# Reading a Binding Site: One Minibinder, One Substitution at a Time

An arginine on a helix, ringed by lysines, gives this target site its character. Around it lie a phenylalanine, some polar loop residues and a few acids. The target is a DUF5615 domain-containing protein from Archaea, and the binder is an 83-residue minibinder. Structures and outcomes alike are computed here; nothing has been measured.

Target sequence: MKCKFFCDENITKKLHNTIKNYGFQVDSVRNRKIFGIRNGDLIALLNSENFILITFDKDFLEQKYTVRQGIIIIDVNPNRDEFTIPLFERFLDLLKKDKIDCTNKKIVLNQEFLSNFD
Starting binder: MTKTKAVEIGAGLWLDLDFEIIGYDEETKSYLVDVEAYDLDDDDAEPVKFEVVIDVPKDVSQSELFRRTGDAAVRKYNELRNQ

Co-folded model of the target and the binder:
Amino acid sequence: MKCKFFCDENITKKLHNTIKNYGFQVDSVRNRKIFGIRNGDLIALLNSENFILITFDKDFLEQKYTVRQGIIIIDVNPNRDEFTIPLFERFLDLLKKDKIDCTNKKIVLNQEFLSNFD
Amino acid sequence: MTKTKAVEIGAGLWLDLDFEIIGYDEETKSYLVDVEAYDLDDDDAEPVKFEVVIDVPKDVSQSELFRRTGDAAVRKYNELRNQ
Repeated sequence: MKCKFFCDENITKKLHNTIKNYGFQVDSVRNRKIFGIRNGDLIALLNSENFILITFDKDFLEQKYTVRQGIIIIDVNPNRDEFTIPLFERFLDLLKKDKIDCTNKKIVLNQEFLSNFD
Repeated sequence: MTKTKAVEIGAGLWLDLDFEIIGYDEETKSYLVDVEAYDLDDDDAEPVKFEVVIDVPKDVSQSELFRRTGDAAVRKYNELRNQ
């Protein structure tokens, strides 16, 4: 798979492994042991290594945070794996079908976003 | 609610712990928390699954609950792997 994902500190291992099992490269703040990394330092790492960011943190919508490969902000309530994982799987299916291009985008991932592809 | 935490348990072994609070038991004055413990550095290892009971007031802060849950999870994990 061409897309590489980087999970923010609060993304669960179960979701991390779901992405890996879909055949995507995936890394994380926790795997790199860079706990408490500042947003600016994280952005620099992501851009130097060409990762797409996965996060729950809507602060990344701020214009100063630019990730060239894209930012996926998961917007699920309640924030639990039983809701997040099926939603993310639908997103990954669309990526595999070349229906979504994350380049230079900030995607708020929720049911409404996905409904645009029905 | 799902929370996650990475913790080193010695000699370079790291766990990636996923917590899910099941509920609070008013009779025992405790939270019941489901734990899935992953080897942080081995994506192919199956997680070890267990529950922990955290004896705290219902109105305990989230941060204190998760700190205690992490400590309890490490103790339970070590108990299980020493079988």

The arginine is target Arg30. In the starting model, binder Asp16 forms a salt bridge with it, while binder Thr4, Ala6 and Leu40 pack against it. Binder Asp43 pairs with target Lys13 and Lys20, binder Asp41 with target Lys33, and binder Glu36 with target Lys14. Binder Trp14 covers target Lys33 and Phe35. Each step below tries a change on the running best, which is replaced only when a variant is predicted to do better.

## 1. Leu40Ile/Asp43Leu

Could Leu40Ile/Asp43Leu cost the binder some of its predicted grip on the target?

Yes, the predicted grip loosens greatly, and the starting design remains the running best. Both residues sit in a binder loop. Leu40 packs on target Arg30 and Asn31, and its backbone hydrogen-bonds to Asn31; Asp43 pairs with target Lys13 and Lys20. The variant has no dependable modelled pose, so its new contacts are unknown. Leucine cannot replace aspartate's charge beside two lysines, which probably hurts, but the two substitutions are not separated.

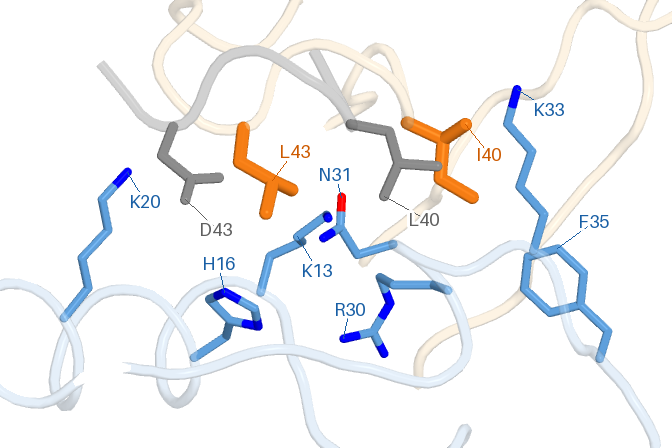
Close-up of Leu40Ile/Asp43Leu, with old side chains gray, new ones orange and target residues, including Lys13, Lys20, Arg30 and Asn31, blue. Dashes in these pictures mark polar contacts in a single prediction; the text goes by what most predictions agree on, which may be fewer bonds.

## 2. Ile22Lys/Glu36Asp

Is the Ile22Lys/Glu36Asp variant worth synthesizing if the goal is tighter predicted binding?

Yes, likely so: it is predicted to bind better, and both substitutions carry forward. The contacts do not say why. Position 22, on the binder's second strand, has no steady target contact before or after. Position 36, on the third strand, actually loses its salt bridge with target Lys14 when glutamate becomes the shorter aspartate. Which substitution helps is left open.

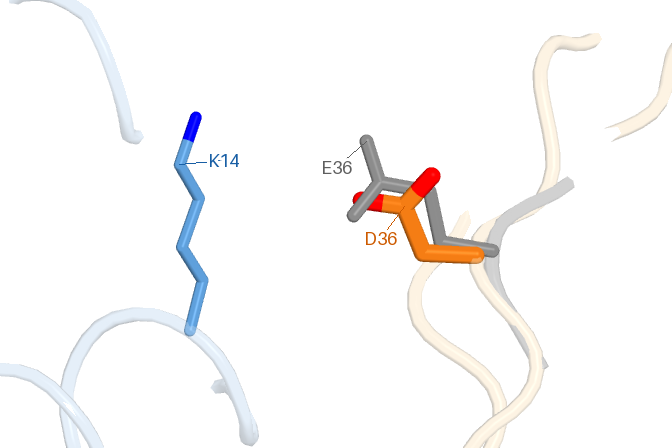
Close-up of Glu36Asp near target Lys14.

## 3. Asp41Met

If Asp41Met were made, would you call the result a stronger or a weaker predicted binder?

Weaker, and by a wide predicted margin; the running best stands. Loop residue Asp41 makes a salt bridge with target Lys33. Methionine is uncharged and cannot make one, which is a likely reason for the fall. This substitution is made alone, so the loss belongs to it, although the variant's own pose is too uncertain to read.

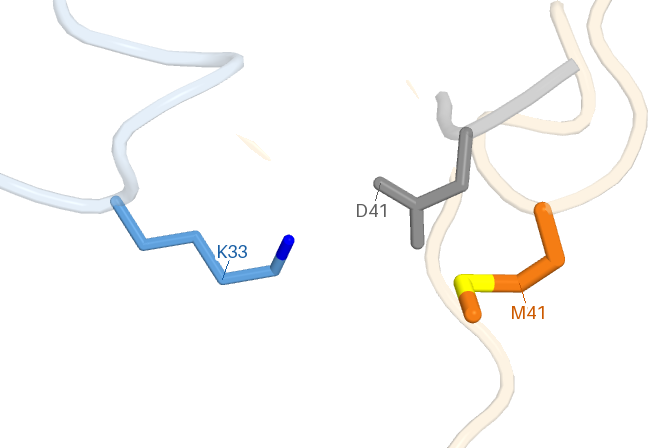
Close-up of Asp41Met beside target Lys33, with the variant laid onto the earlier design's pose.

## 4. Lys3Glu

Is the Lys3Glu variant predicted to bind the target more strongly?

Yes, it is predicted to bind more strongly, and Glu3 joins the running best. Position 3, on the first strand, has no steady target contact with either side chain, so direct contacts cannot explain the gain. Swapping a positive charge for a negative one may suit a target surface rich in lysine and arginine even at a distance, but that is only an inference.

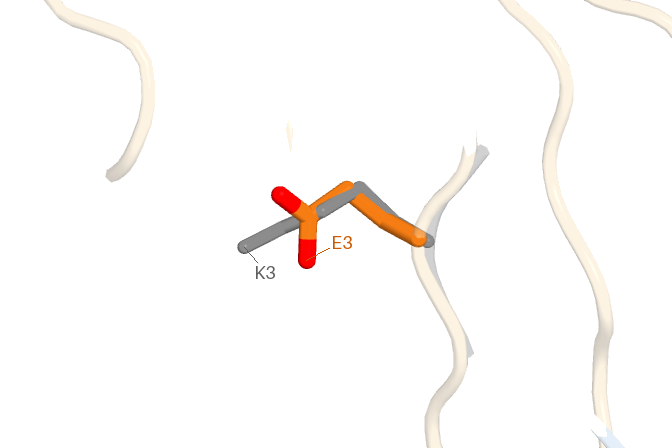
Close-up of Lys3Glu, where no target residue is close enough to be drawn.

## 5. Asp16Gln/Lys22Met

Does Asp16Gln/Lys22Met favour or disfavour predicted binding to the target?

It strongly disfavours binding, by prediction, and the running best is kept. Asp16, on the second strand, packs on target Lys13 and Arg30 and forms a salt bridge with Arg30. Lys22 lies near target Arg80, a like charge. No trustworthy pose emerges for the variant. Glutamine is polar but neutral, so losing the pairing with Arg30 is a plausible cause; the part played by Lys22Met cannot be told apart.

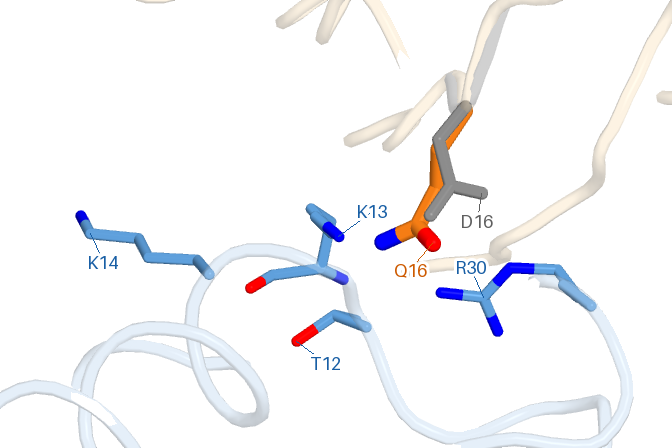
Close-up of Asp16Gln near target Lys13 and Arg30, with the variant laid onto the earlier design's pose.

## 6. Asp18Glu/Tyr38Lys

Would the Asp18Glu/Tyr38Lys variant be predicted to bind the target better or worse than the running best?

Much worse, according to the prediction, so neither substitution is kept. Asp18, on the second strand, packs on target Thr12 and Lys13, and its side chain hydrogen-bonds to the backbone of Lys13 and Lys14. Tyr38, on the third strand, packs on Lys13. The model gives no reliable view of the replacements. Lysine at 38 would bring a positive charge towards Lys13, a likely handicap, but the glutamate may matter too.

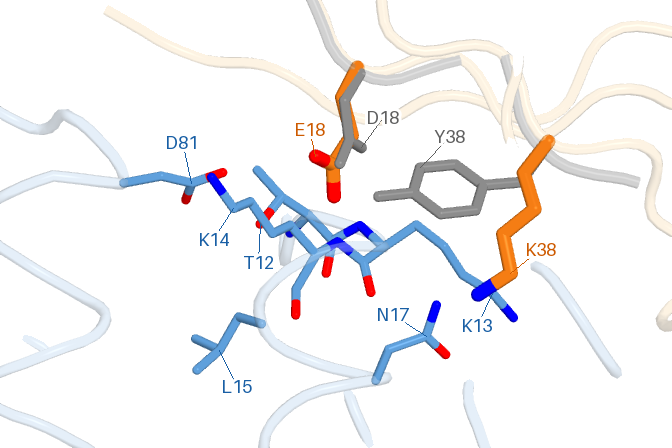
Close-up of Asp18Glu/Tyr38Lys near target Thr12, Lys13 and Lys14, with the variant laid onto the earlier design's pose.

## 7. Thr2Asn/Glu20Gln

Could Thr2Asn/Glu20Gln cost the binder some of its predicted grip on the target?

Yes, the predicted grip loosens, though not drastically, and the running best stays. On the first strand, Asn2 keeps the hydrogen bonds Thr2 makes to target Asn79 and Asp81 and also packs on Arg80 and Asp81. On the second strand, Glu20 has a salt bridge with target Arg80, while Gln20 makes only faint contact there. The lost charge pairing is the likelier weakness, but the pair was tested together.

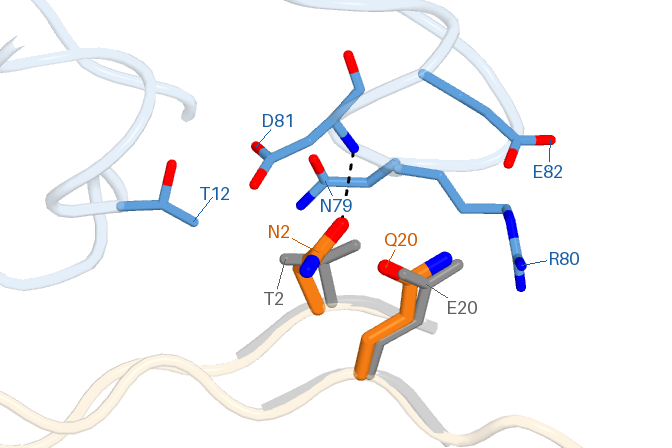
Close-up of Thr2Asn/Glu20Gln near target Asn79, Arg80, Asp81 and Glu82.

## 8. Glu20Asp/Glu26Pro

Is the Glu20Asp/Glu26Pro variant worth synthesizing if the goal is tighter predicted binding?

Yes, likely worth it: predicted binding improves, and both substitutions enter the running best. Asp20 keeps the salt bridge with target Arg80 and no longer sits close to the like charge of target Glu82. That relief, from a shorter acid, may contribute. Position 26, in a loop, has no steady target contact before or after, so its share is unknown. Elsewhere, binder Thr2 now packs on target Asp81 and Leu40 on Lys33.

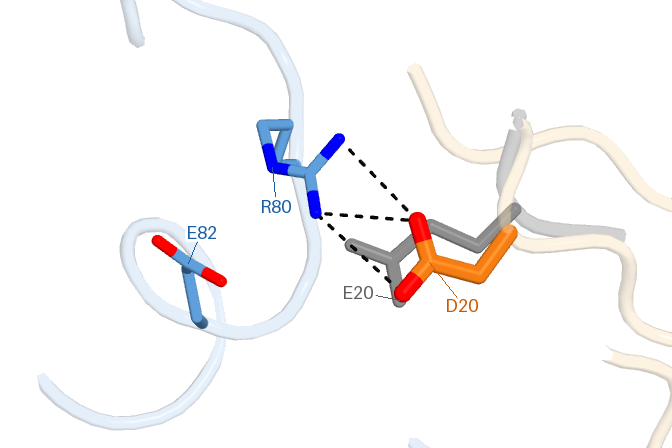
Close-up of Glu20Asp near target Arg80 and Glu82.

## 9. Asp41Glu/Asp43Lys

If Asp41Glu/Asp43Lys were made, would you call the result a stronger or a weaker predicted binder?

Weaker, with a large predicted drop; the running best is unchanged. Asp41 pairs with target Lys33. Asp43 pairs with target Lys13, packs on Lys20 and hydrogen-bonds to Lys20 through its own backbone. How the new side chains sit is unclear. Lysine at 43 would replace attraction with repulsion, a probable cause, whereas Asp41Glu keeps its charge and its effect stays hidden.

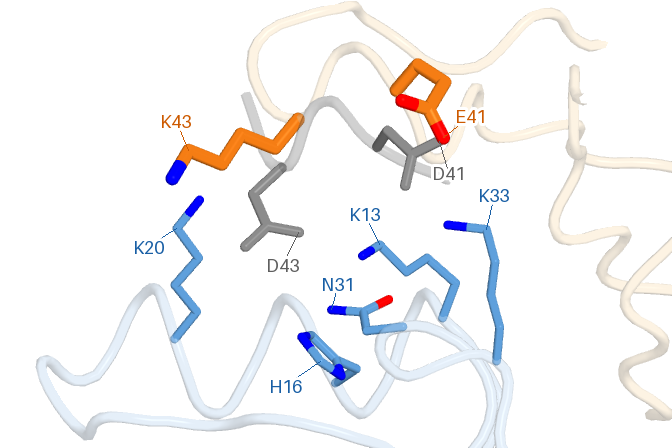
Close-up of Asp41Glu/Asp43Lys near target Lys13, Lys20 and Lys33, with the variant laid onto the earlier design's pose.

## 10. Asp16Gln/Tyr38Trp

Is the Asp16Gln/Tyr38Trp variant predicted to bind the target more strongly?

No, it is predicted to bind far more weakly, and the running best holds. Asp16 again gives up its charge opposite target Arg30, which probably matters. Tyr38 packs on target Lys13; tryptophan is also aromatic but bulkier, and without a settled pose nobody can say whether it fits. The blame cannot be divided.

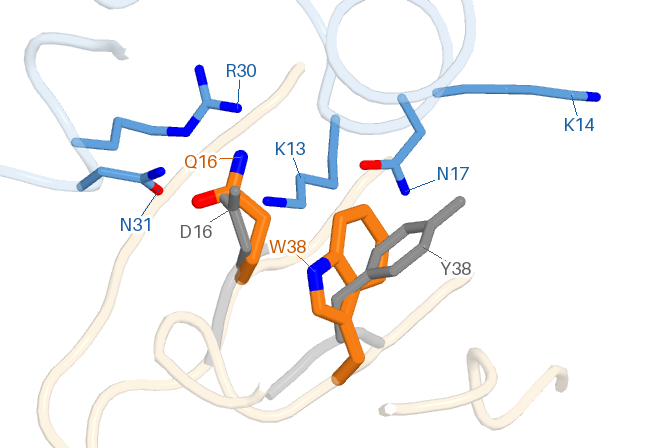
Close-up of Asp16Gln/Tyr38Trp near target Lys13, Lys14 and Arg30, with the variant laid onto the earlier design's pose.

## 11. Thr2Arg/Asp16Phe

Does Thr2Arg/Asp16Phe favour or disfavour predicted binding to the target?

It disfavours binding, with a large predicted loss, and is not carried forward. Thr2 hydrogen-bonds through its side chain to the backbone of target Asn79 and Asp81 and packs on Arg80 and Asp81. Asp16 holds its salt bridge with target Arg30. Phenylalanine cannot form that bridge, a likely cost. The far larger arginine at 2 may add its own, but the modelled pose is too unsure to show it.

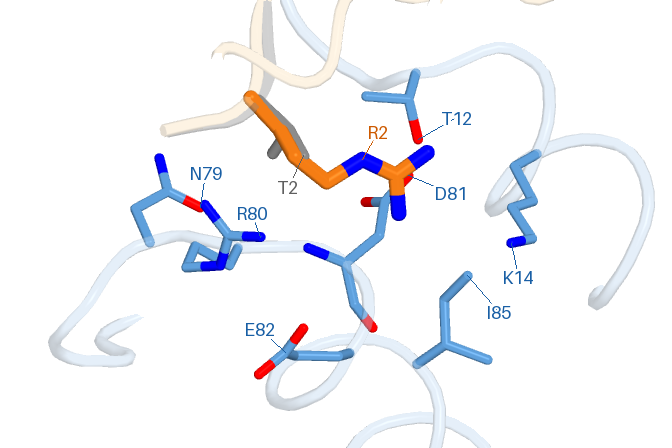
Close-up of Thr2Arg near target Asn79, Arg80 and Asp81, with the variant laid onto the earlier design's pose.

## 12. Thr4Ile/Asp18Asn

Would the Thr4Ile/Asp18Asn variant be predicted to bind the target better or worse than the running best?

Far worse, the model predicts, and the running best remains. Thr4, on the first strand, packs on target Asn10, Thr12 and Arg30. Asp18 reaches the backbone of target Lys13 and Lys14. The variant's contacts cannot be resolved. Asparagine stays polar but loses the negative charge beside two lysines, which may weaken the site; the effect of Thr4Ile is not isolated.

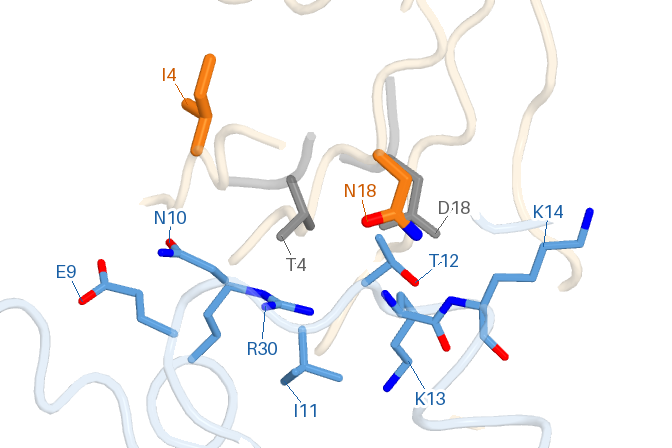
Close-up of Thr4Ile/Asp18Asn near target Asn10, Thr12, Lys13 and Arg30, with the variant laid onto the earlier design's pose.

## 13. Asp16Gln/Ile21Glu

Could Asp16Gln/Ile21Glu cost the binder some of its predicted grip on the target?

Yes, the grip is predicted to loosen severely, so the running best stays. Asp16 loses the charge that pairs with target Arg30, the more obvious liability. Ile21, on the second strand, only grazes target Arg80. A glutamate there could in principle attract that arginine, but no firm pose shows whether it does.

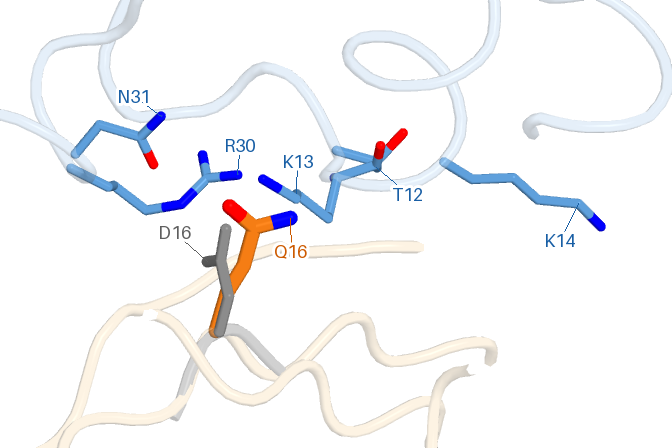
Close-up of Asp16Gln near target Lys13, Arg30 and Asn31, with the variant laid onto the earlier design's pose.

## 14. Asp18Ser/Lys22Leu

Is the Asp18Ser/Lys22Leu variant worth synthesizing if the goal is tighter predicted binding?

No, it is predicted to bind much worse, and the running best is retained. This time the contacts can be read. Ser18 only brushes target Thr12 and Lys13, and the hydrogen bonds to the backbone of Lys13 and Lys14 are gone. Serine is smaller and uncharged, which plausibly explains this. Leu22 escapes the like charge of target Arg80 but gains no steady contact. Thr4 and Tyr38 pick up new contacts, while Thr2 loses its hold on target Asp81.

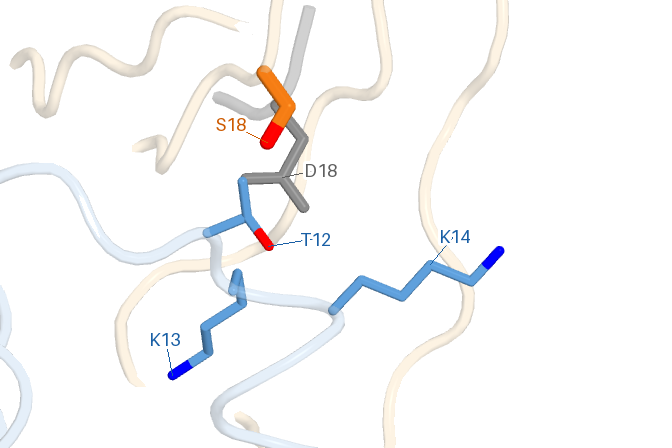
Close-up of Asp18Ser near target Thr12, Lys13 and Lys14.

## 15. Thr4Ser/Ala6Met

If Thr4Ser/Ala6Met were made, would you call the result a stronger or a weaker predicted binder?

Weaker, by a large predicted margin; both substitutions are dropped. Ser4 has only slight contact where Thr4 packs on target Asn10, Thr12 and Arg30, perhaps because it is smaller. Met6, also on the first strand, still packs on target Arg30 but trades Phe35 for Lys33, and binder Trp14 loses Phe35 as well. The two effects are entangled.

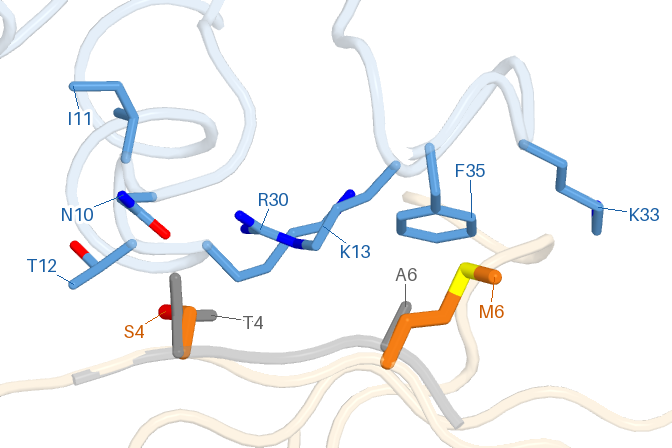
Close-up of Thr4Ser/Ala6Met near target Asn10, Thr12, Arg30, Lys33 and Phe35.

## 16. Thr2Ser/Asp43Trp

Is the Thr2Ser/Asp43Trp variant predicted to bind the target more strongly?

No, it is predicted to bind much more weakly, leaving the running best in place. Thr2Ser is a mild change that keeps a hydroxyl. Asp43Trp is drastic: a large neutral ring replaces the acid that pairs with target Lys13 and packs on Lys20. The lost charge is a likely problem, though the pose is too doubtful to confirm it or to clear Thr2Ser.

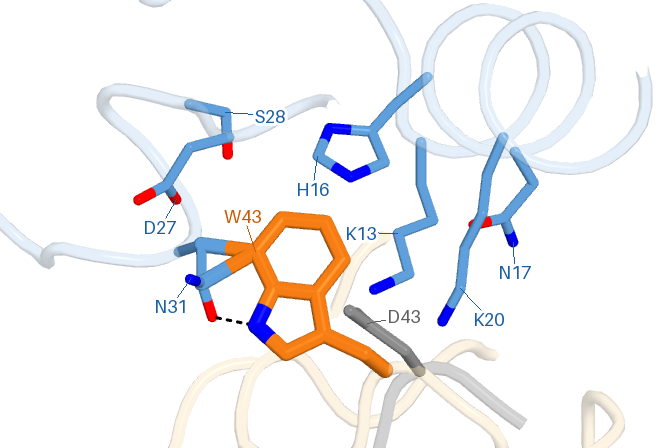
Close-up of Asp43Trp near target Lys13, His16 and Lys20.

## 17. Met1Val/Leu40Phe

Does Met1Val/Leu40Phe favour or disfavour predicted binding to the target?

It disfavours binding, again with a large predicted loss, and the running best is kept. Met1, at the start of the first strand, barely meets target Asn79 and Arg80. Leu40 packs on target Arg30, Asn31 and Lys33. Phenylalanine is still hydrophobic but bulkier, so a poorer fit is possible; the uncertain pose leaves that untested.

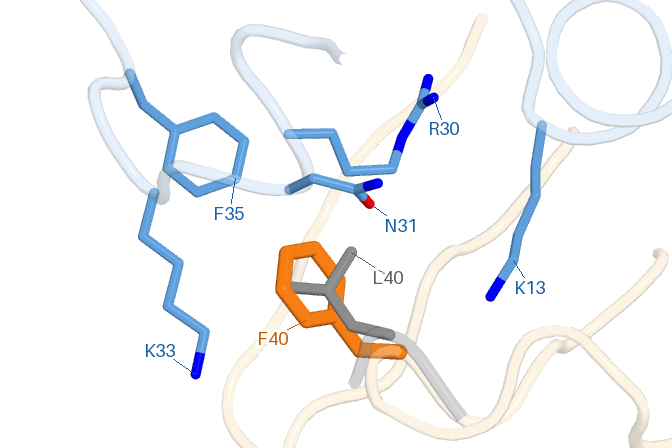
Close-up of Leu40Phe near target Arg30, Asn31 and Lys33.

## 18. Lys5Phe/Ile21Leu

Would the Lys5Phe/Ile21Leu variant be predicted to bind the target better or worse than the running best?

Far worse, by prediction, and neither substitution is adopted. The contacts account for little of this. On the first strand, Phe5 touches target Arg30 as lightly as Lys5 does. Leu21 loses a faint contact with target Arg80, and binder Thr2 loses its side-chain hydrogen bond to the backbone of Asp81. Those changes look small beside the size of the fall.

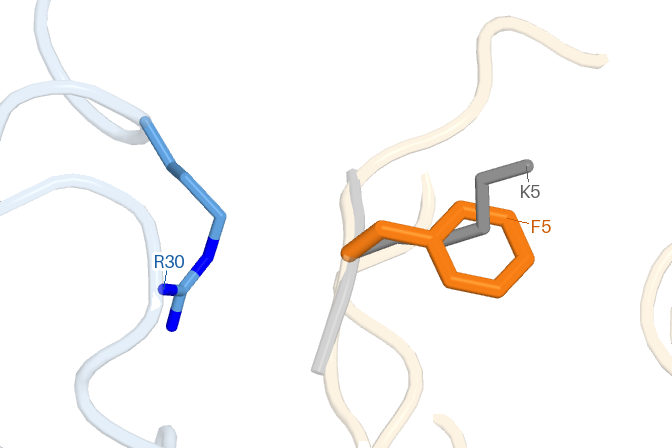
Close-up of Lys5Phe near target Arg30.

## The overall best

The best design is the one reached at step 8, carrying Lys3Glu, Glu20Asp, Ile22Lys, Glu26Pro and Glu36Asp. It is predicted to bind far better than the starting design, with a confidently modelled interface.

Final binder: MTETKAVEIGAGLWLDLDFDIKGYDPETKSYLVDVDAYDLDDDDAEPVKFEVVIDVPKDVSQSELFRRTGDAAVRKYNELRNQ

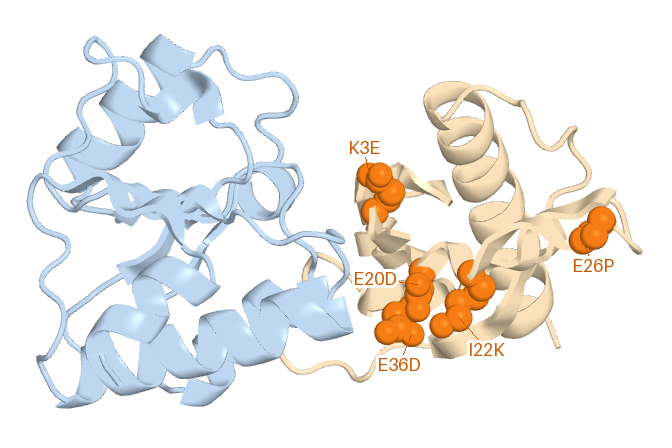
The whole final complex, with the target pale blue, the binder pale orange and the side chains that differ from the start shown as orange spheres.

## What this target wants from a binder

The predictions favor short acids facing the target's basic residues. Asp41, opposite target Lys33, has the clearest support, since replacing it alone with methionine is predicted to be very costly. Asp16 opposite Arg30, and Asp43 opposite Lys13 and Lys20, point the same way: every neutral or positive replacement tried there is predicted to fare far worse, though always alongside another substitution. At 20, an acid that pairs with Arg80 looks useful, and aspartate came with a predicted gain where glutamine came with a predicted loss.

Asp18 seems to need both its charge and its size, as glutamate, asparagine and serine all accompany large predicted losses. Small polar threonines are favored at 2 and 4, and leucine at 40, where both isoleucine and phenylalanine coincide with steep predicted drops. Tyr38 on Lys13 is best left alone. Trp14, over Lys33 and Phe35, was never varied, so its importance is only suggested by its contacts.

Avoid putting neutral or positive side chains where these acids meet lysine or arginine, and be wary of altering the packing around Arg30 and Phe35. Away from the contacts, there is room to improve: Lys3Glu helps in the predictions on its own, while the benefits of Ile22Lys, Glu26Pro and Glu36Asp remain tied to their partners.